# Side-chain replacements in a minibinder for a mannose-6-phosphate isomerase type II domain protein

The target was a bacterial protein containing a mannose-6-phosphate isomerase type II C-terminal domain. Its site consisted mostly of strands, with a hydrophobic patch bordered by polar and charged residues. The binder had 70 residues and met the site with three helices.

Target sequence: MMNKIQKPWGHEEIWAQTSNYVGKILVINKGHQLSYQYHQKKEETILVLEGLLEVEFEKSGKREKKILKPGNTFHNPPLQKHRFTALENCRLVEVSTPHLDDVIRLEDNYGRTAE

Starting binder: SDAEIIAAMSRLAQDPDSTFGREAGERMFELMQRLGRMDPDDPAYRSILRALYRLIERLRARAEEALRSQ

A model of the two together, with the target as the first chain:
Amino acid sequence: MMNKIQKPWGHEEIWAQTSNYVGKILVINKGHQLSYQYHQKKEETILVLEGLLEVEFEKSGKREKKILKPGNTFHNPPLQKHRFTALENCRLVEVSTPHLDDVIRLEDNYGRTAE
Amino acid sequence: SDAEIIAAMSRLAQDPDSTFGREAGERMFELMQRLGRMDPDDPAYRSILRALYRLIERLRARAEEALRSQ
Repeated sequence: MMNKIQKPWGHEEIWAQTSNYVGKILVINKGHQLSYQYHQKKEETILVLEGLLEVEFEKSGKREKKILKPGNTFHNPPLQKHRFTALENCRLVEVSTPHLDDVIRLEDNYGRTAE
Repeated sequence: SDAEIIAAMSRLAQDPDSTFGREAGERMFELMQRLGRMDPDDPAYRSILRALYRLIERLRARAEEALRSQ
């Protein structure tokens, strides 16, 4: 059984969904990006397995960028504004607290911000 | 395939009768959250990252064995 969720930027594959945590693989196609977003309760960490990932995030009221390579991690506590952009085809592991559907999209190249 | 391996990993991580699968999944969550909350310049960062990679490989190997048994 596959827990694969199609997205405009690639797809997600859920490898664990428990009362304590959610584990996913994110596959992001080169040149695509997630929305600029935050979570109200969800706390997550990603690990880059493959590719080159640009992370936009808010720090002290300013939008900053960071480049992540395989082995690098990025942490999003609740309310952390962030966006992932695949500079190369990316595969990430994500773990989070179990708050599915907890996403507020601020900017989206695929028209999803009102939803 | 990667999709089949991920599905097998999911079954192991959520199987109530698999102590290994459940413990591996919970440990991955713990290690990843710990890495995310720590300063990457912390001397322990690389050792925790290595532990995480070894755990991922063990879970993948067990998933591959499960697929071969079908």

All structures and binding outcomes here were computed, and none was measured. Each step made replacements in the binder and was compared with the best design so far.

## Glutamine 33 to tyrosine

This replacement was expected to weaken the complex and was dropped. In helix 2, Gln33 had hydrogen-bonded to the target's Thr45 and rested against Val95. Tyrosine reached the target's Glu43 and His75 instead, apparently a poor exchange.

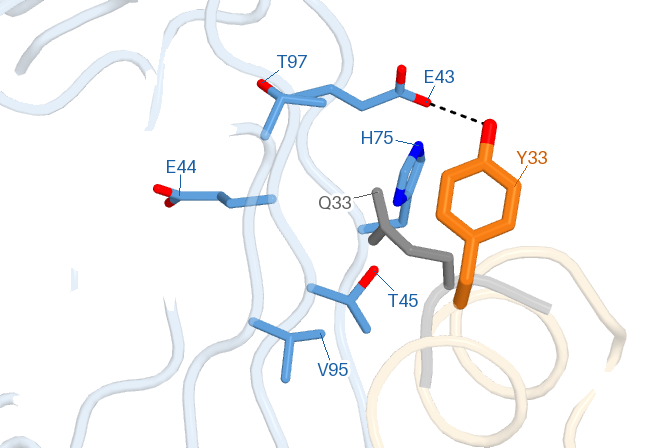
Glutamine 33 to tyrosine near the target's Glu43, Thr45, His75 and Val95, with the old side chain gray, the new one orange and target residues blue. Here and below, any dashes link polar atoms that lie close in one sampled model; the text counts only contacts that most of the models share.

## Serine 10 to phenylalanine and phenylalanine 29 to tyrosine

With these replacements, the binder was predicted to bind better, and both were kept. Phe10, in helix 1, gave up serine's hydrogen bond to the target's Trp15 backbone but covered Met2, Trp15 and Ile25. Tyr29 retained the contacts with the target's Tyr21, Val95 and Ser96. Added hydrophobic burial may have helped, though neither replacement was tested alone.

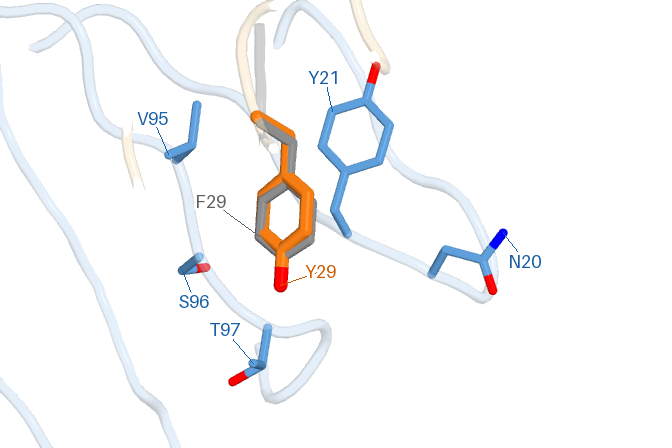
Phenylalanine 29 to tyrosine beside the target's Tyr21, Val95 and Ser96.

## Arginine 11 to phenylalanine, glutamine 14 to proline and glycine 36 to serine

Carrying these, the binder formed a far weaker predicted interaction, with no reliable placement, and they were discarded. Arg11 had touched the target's Met2, Gln14 had bonded to the Ile14 backbone, and Gly36 had lain near Thr45 and His75. Proline could have disturbed helix 1, but the cause was not isolated.

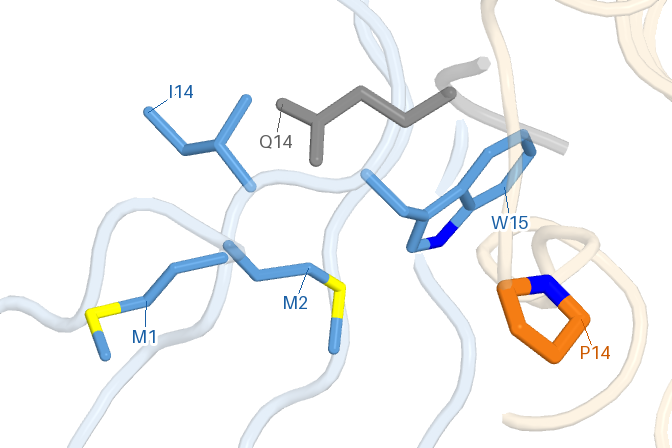
Glutamine 14 to proline, overlaid on the earlier pose near the target's Ile14 and Trp15.

## Glycine 25 to isoleucine

With this replacement applied, predicted binding was greatly reduced, and glycine stayed. The backbone of Gly25 had hydrogen-bonded to the target's Tyr21. The variant had no dependable pose, suggesting that a branched side chain did not fit where helix 2 approached so closely.

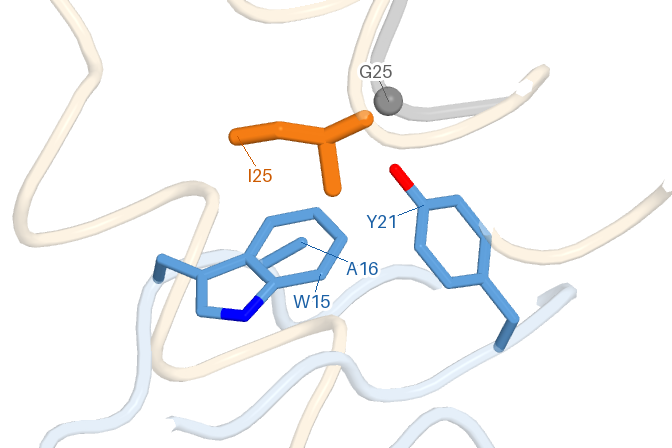
Glycine 25 to isoleucine, overlaid on the earlier pose near the target's Trp15, Ala16 and Tyr21.

## Tyrosine 45 to tryptophan

This variant was modelled as binding less avidly and was set aside. Tyr45, in helix 3, had hydrogen-bonded to the target's Thr73, which tryptophan only grazed. The larger ring probably could not stand in for the hydroxyl.

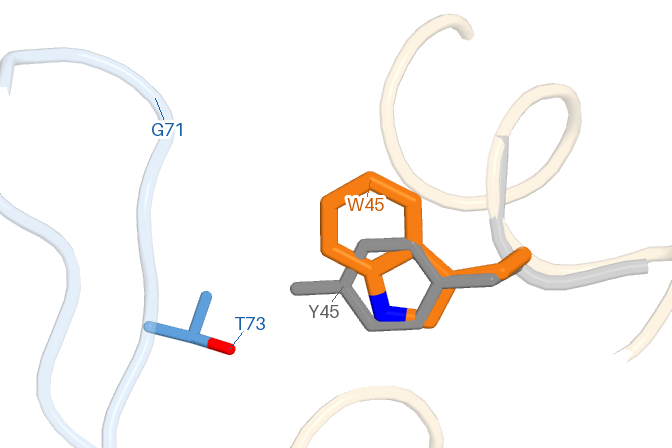
Tyrosine 45 to tryptophan beside the target's Gly71 and Thr73.

## Alanine 7 to arginine, arginine 11 to alanine and isoleucine 56 to alanine

The computed verdict was a probable loss in affinity, so none was kept. Ala7 and Arg11 had been in contact with the target's Met2, and Ile56 had brushed Leu47 and Leu49. None of the new residues held a lasting contact, and the binder's Met32 and Gln33 lost hydrogen bonds to the target.

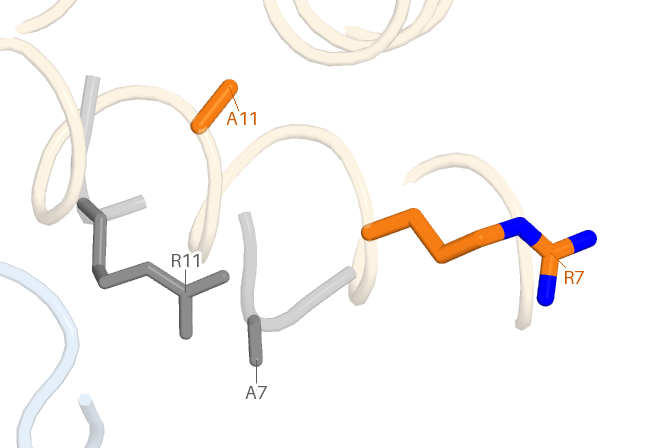
Alanine 7 to arginine and arginine 11 to alanine, with the old binder overlaid on the new pose and no target residue near enough to draw.

## Glutamine 33 to serine, glycine 36 to glutamine and leucine 49 to tyrosine

These replacements were expected to weaken the complex greatly and were dropped. No trustworthy pose emerged. Serine was probably too short for Gln33's bonds to the target's Thr45 and Glu43 backbone. The larger residues at 36 and 49 may also have crowded the target near His75 and Gly71, respectively.

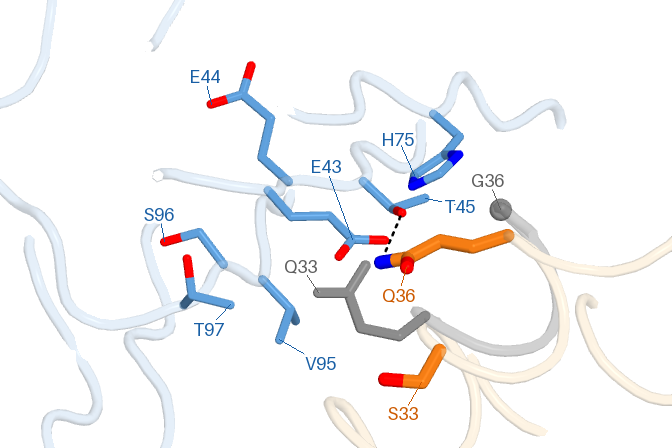
Glycine 36 to glutamine and glutamine 33 to serine near the target's Glu43, Thr45, His75 and Val95.

## Isoleucine 6 to glutamine, tyrosine 29 to tryptophan and tyrosine 53 to tryptophan

With these made, the binder was predicted to bind worse, and they were not kept. Gln6 only skimmed the target's Arg91, against which isoleucine had rested. Trp29 added contact with the target's Thr97, but Trp53 lost tyrosine's hydrogen bond to the Gly71 backbone. The extra ring surface apparently did not offset the losses.

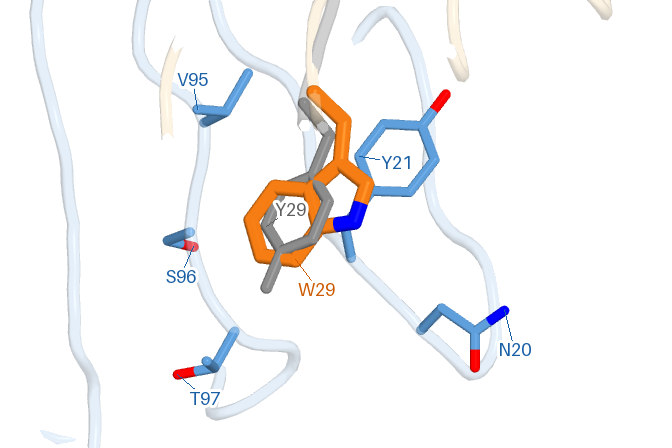
Tyrosine 29 to tryptophan beside the target's Tyr21, Val95, Ser96 and Thr97.

## Phenylalanine 10 to glutamate, glycine 25 to alanine and methionine 32 to phenylalanine

Carrying these, the binder had a far weaker predicted interaction and no settled position, so they were discarded. Glutamate put a charge where Phe10 had covered the target's Trp15 and Ile25, and alanine added bulk near Tyr21. A rigid ring replaced Met32, which had spanned the target's Thr45, Ile46, Leu47, Val93 and Val95. Any of these could have contributed.

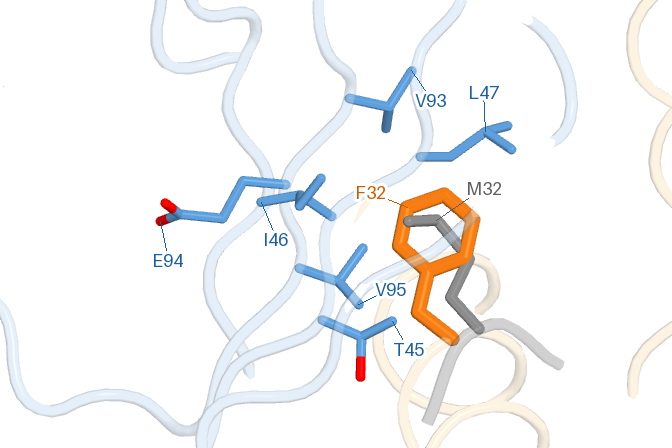
Methionine 32 to phenylalanine, overlaid on the earlier pose near the target's Thr45, Leu47, Val93 and Val95.

## Arginine 37 to aspartate and leucine 52 to phenylalanine

Modelled binding was reduced, and the pair was dropped. Phe52 sat more fully against the target's Leu47 than leucine had. However, Asp37 replaced a salt bridge to the target's Glu43 with a like charge, and that repulsion plausibly outweighed the packing.

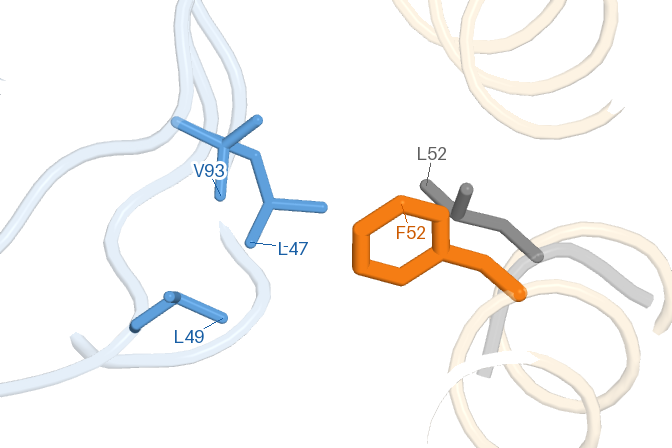
Leucine 52 to phenylalanine near the target's Leu47, Leu49 and Val93.

## Phenylalanine 10 to leucine, glutamate 26 to arginine and isoleucine 56 to tyrosine

This variant was predicted to bind more avidly and became the best design so far. Leu10 left the target's Met2 and Ile25 to lie along Ile14, Trp15 and Ala16, forming a backbone-to-backbone hydrogen bond with Trp15. Arg26 kept glutamate's contacts with the target's Tyr21, and Tyr56 lightly touched Ile25 and Leu49. The binder's Asp2 also gained a salt bridge to the target's Arg91, though it neared Glu13. Helix 1 may have seated better, but no single replacement could be credited.

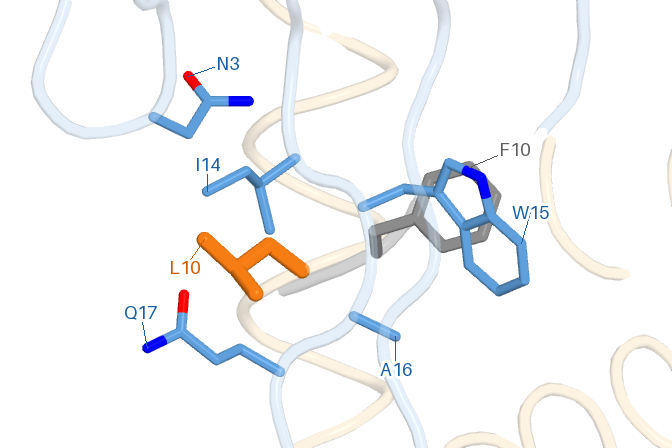
Phenylalanine 10 to leucine near the target's Ile14, Trp15 and Ala16, with the old binder overlaid on the new pose.

## Leucine 10 to isoleucine and arginine 26 to histidine

The prediction here was a loss in affinity, and neither was kept. His26 preserved the contacts with the target's Tyr21, whereas Ile10 lost Ala16 and the backbone bond to Trp15. Branching close to the backbone may have held helix 1 off that strand.

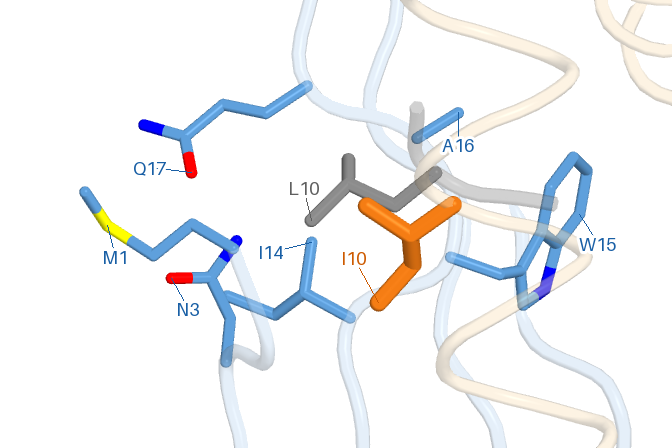
Leucine 10 to isoleucine beside the target's Ile14, Trp15 and Ala16.

## Methionine 28 to alanine

This replacement was expected to weaken the complex greatly, so methionine stayed. Met28 had lain against the target's Trp15, which alanine scarcely reached, and the binder's Tyr53 lost its bond to the target's Gly71. The long nonpolar side chain probably filled important space beside the indole ring.

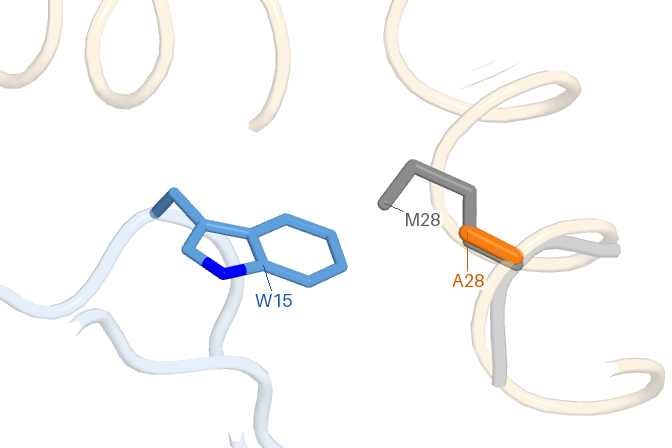
Methionine 28 to alanine beside the target's Trp15.

## Leucine 59 to phenylalanine

With this replacement, the binder was predicted to bind better, and it was carried forward. Leucine had only brushed the target's Trp15, while phenylalanine reached from helix 3 to rest against it. The binder's Tyr56 also settled onto the target's Leu49. Fuller nonpolar coverage was the likely benefit.

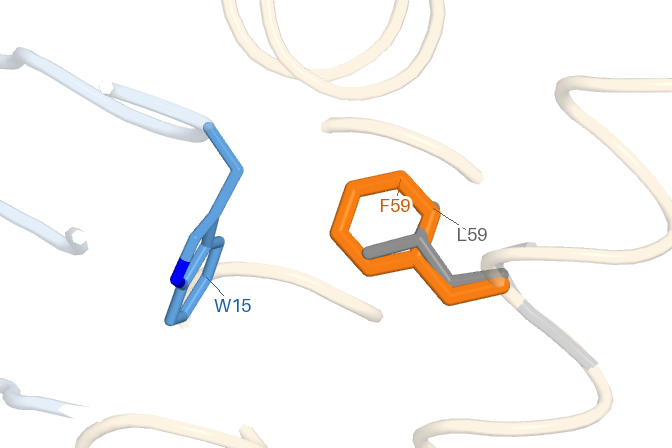
Leucine 59 to phenylalanine beside the target's Trp15.

## Glutamine 33 to glutamate

Carrying glutamate, the binder formed a far weaker predicted interaction with no reliable pose, and it was discarded. Glutamine's amide could donate a hydrogen bond to the target's Glu43 backbone. Glutamate, though similar in size, could not, and it probably brought negative charge too near that acidic residue.

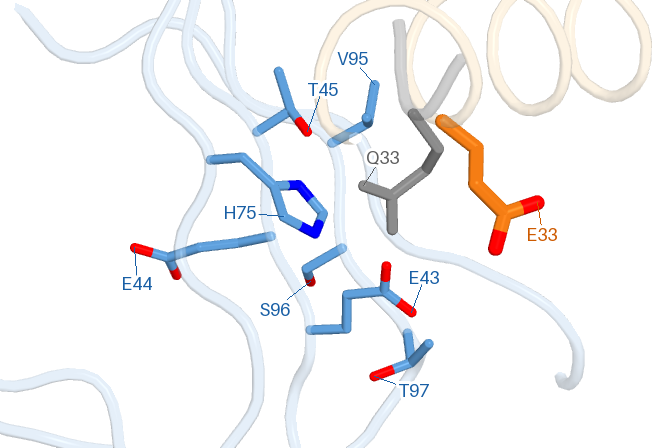
Glutamine 33 to glutamate, overlaid on the earlier pose near the target's Glu43, Glu44, Thr45 and Val95.

## Tyrosine 56 to leucine and phenylalanine 59 to tyrosine

With these applied, computed binding was reduced, and both were dropped. Leu56 loosened the contact with the target's Leu49, and Tyr59 that with Trp15. The binder's Asp2 also lost its salt bridge to the target's Arg91. The shorter side chain and the added hydroxyl may each have impaired packing.

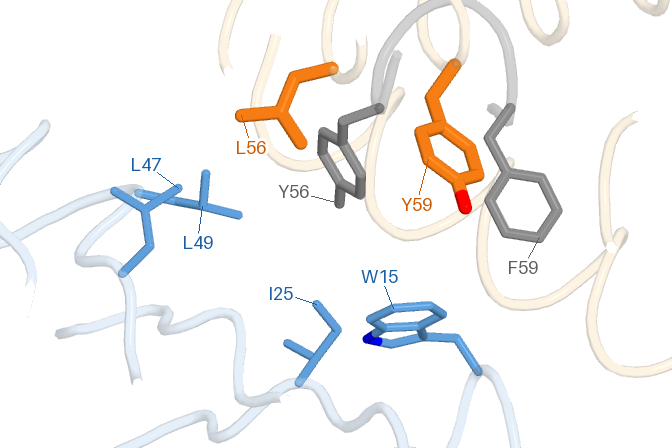
Tyrosine 56 to leucine and phenylalanine 59 to tyrosine near the target's Trp15, Ile25, Leu47 and Leu49.

## Glutamine 33 to glutamate and tyrosine 53 to leucine

This variant was modelled as binding far less avidly, could not be placed reliably, and was set aside. Leucine lacked the hydroxyl for Tyr53's bond to the target's Gly71 backbone. Glu33 alone had already undone the pose, so leucine's own effect remained unknown.

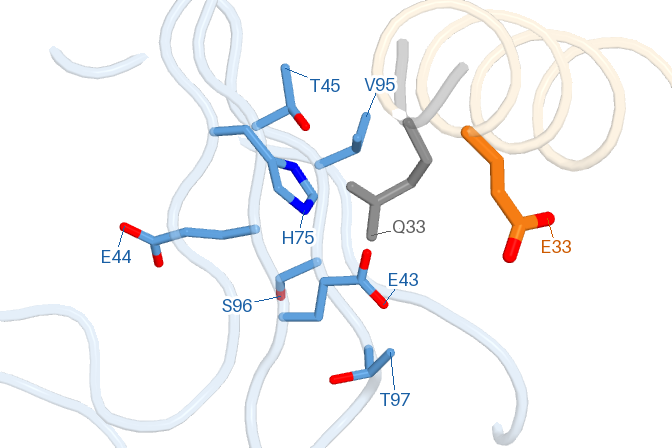
Glutamine 33 to glutamate, overlaid on the earlier pose near the target's Glu43, Thr45 and His75.

## Methionine 32 to phenylalanine

The calculation pointed to a large loss in affinity, and methionine stayed. Phenylalanine retained the target's Leu47, Val93 and Val95 but lost Thr45 and Ile46. A flexible chain apparently followed this surface better than a flat ring.

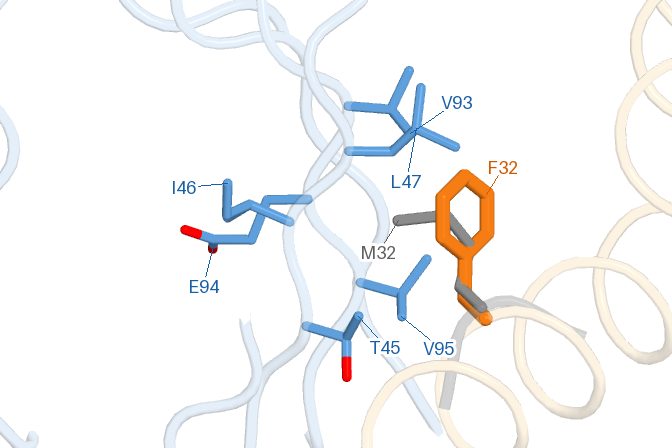
Methionine 32 to phenylalanine near the target's Thr45, Ile46, Leu47, Val93 and Val95.

## The resulting design and what the target wanted

The best design overall differed from the start by Leu10, Arg26, Tyr29, Tyr56 and Phe59. It was predicted to bind far better, with a confidently modelled interface.

Final binder: SDAEIIAAMLRLAQDPDSTFGREAGRRMYELMQRLGRMDPDDPAYRSILRALYRLYERFRARAEEALRSQ

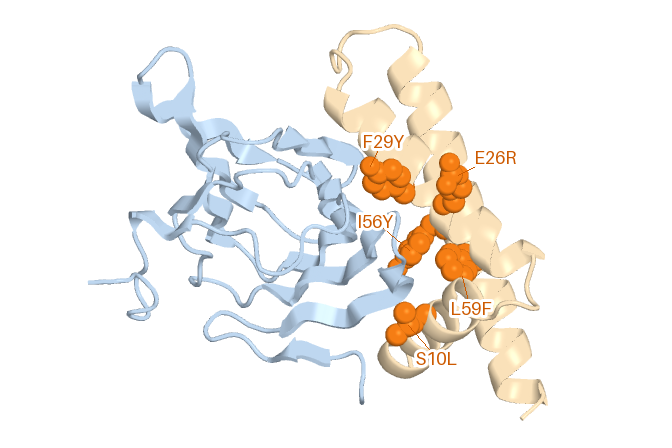
The whole final complex, with the target pale blue, the binder pale orange and the side chains that differ from the start as orange spheres.

The predictions favored nonpolar side chains around the target's Trp15. Single replacements supported the binder's Met28 and Phe59 there, while the evidence for Leu10 came from combinations. On the central patch formed by the target's Leu47, Val93 and Val95, they favored flexible Met32. Beside the target's Tyr21, the preferred arrangement had glycine at binder position 25 and an aromatic ring at 29.

At the polar border, the predictions favored Gln33's neutral amide for the target's Thr45 and Glu43 backbone, and Tyr45's hydroxyl for Thr73. Less directly, they supported Arg37 opposite the target's Glu43 and Tyr53 at Gly71. They disfavored acidic residues near the target's Glu43, bulk at binder position 25, a large ring at 32, 33 or 45, and truncation at 28.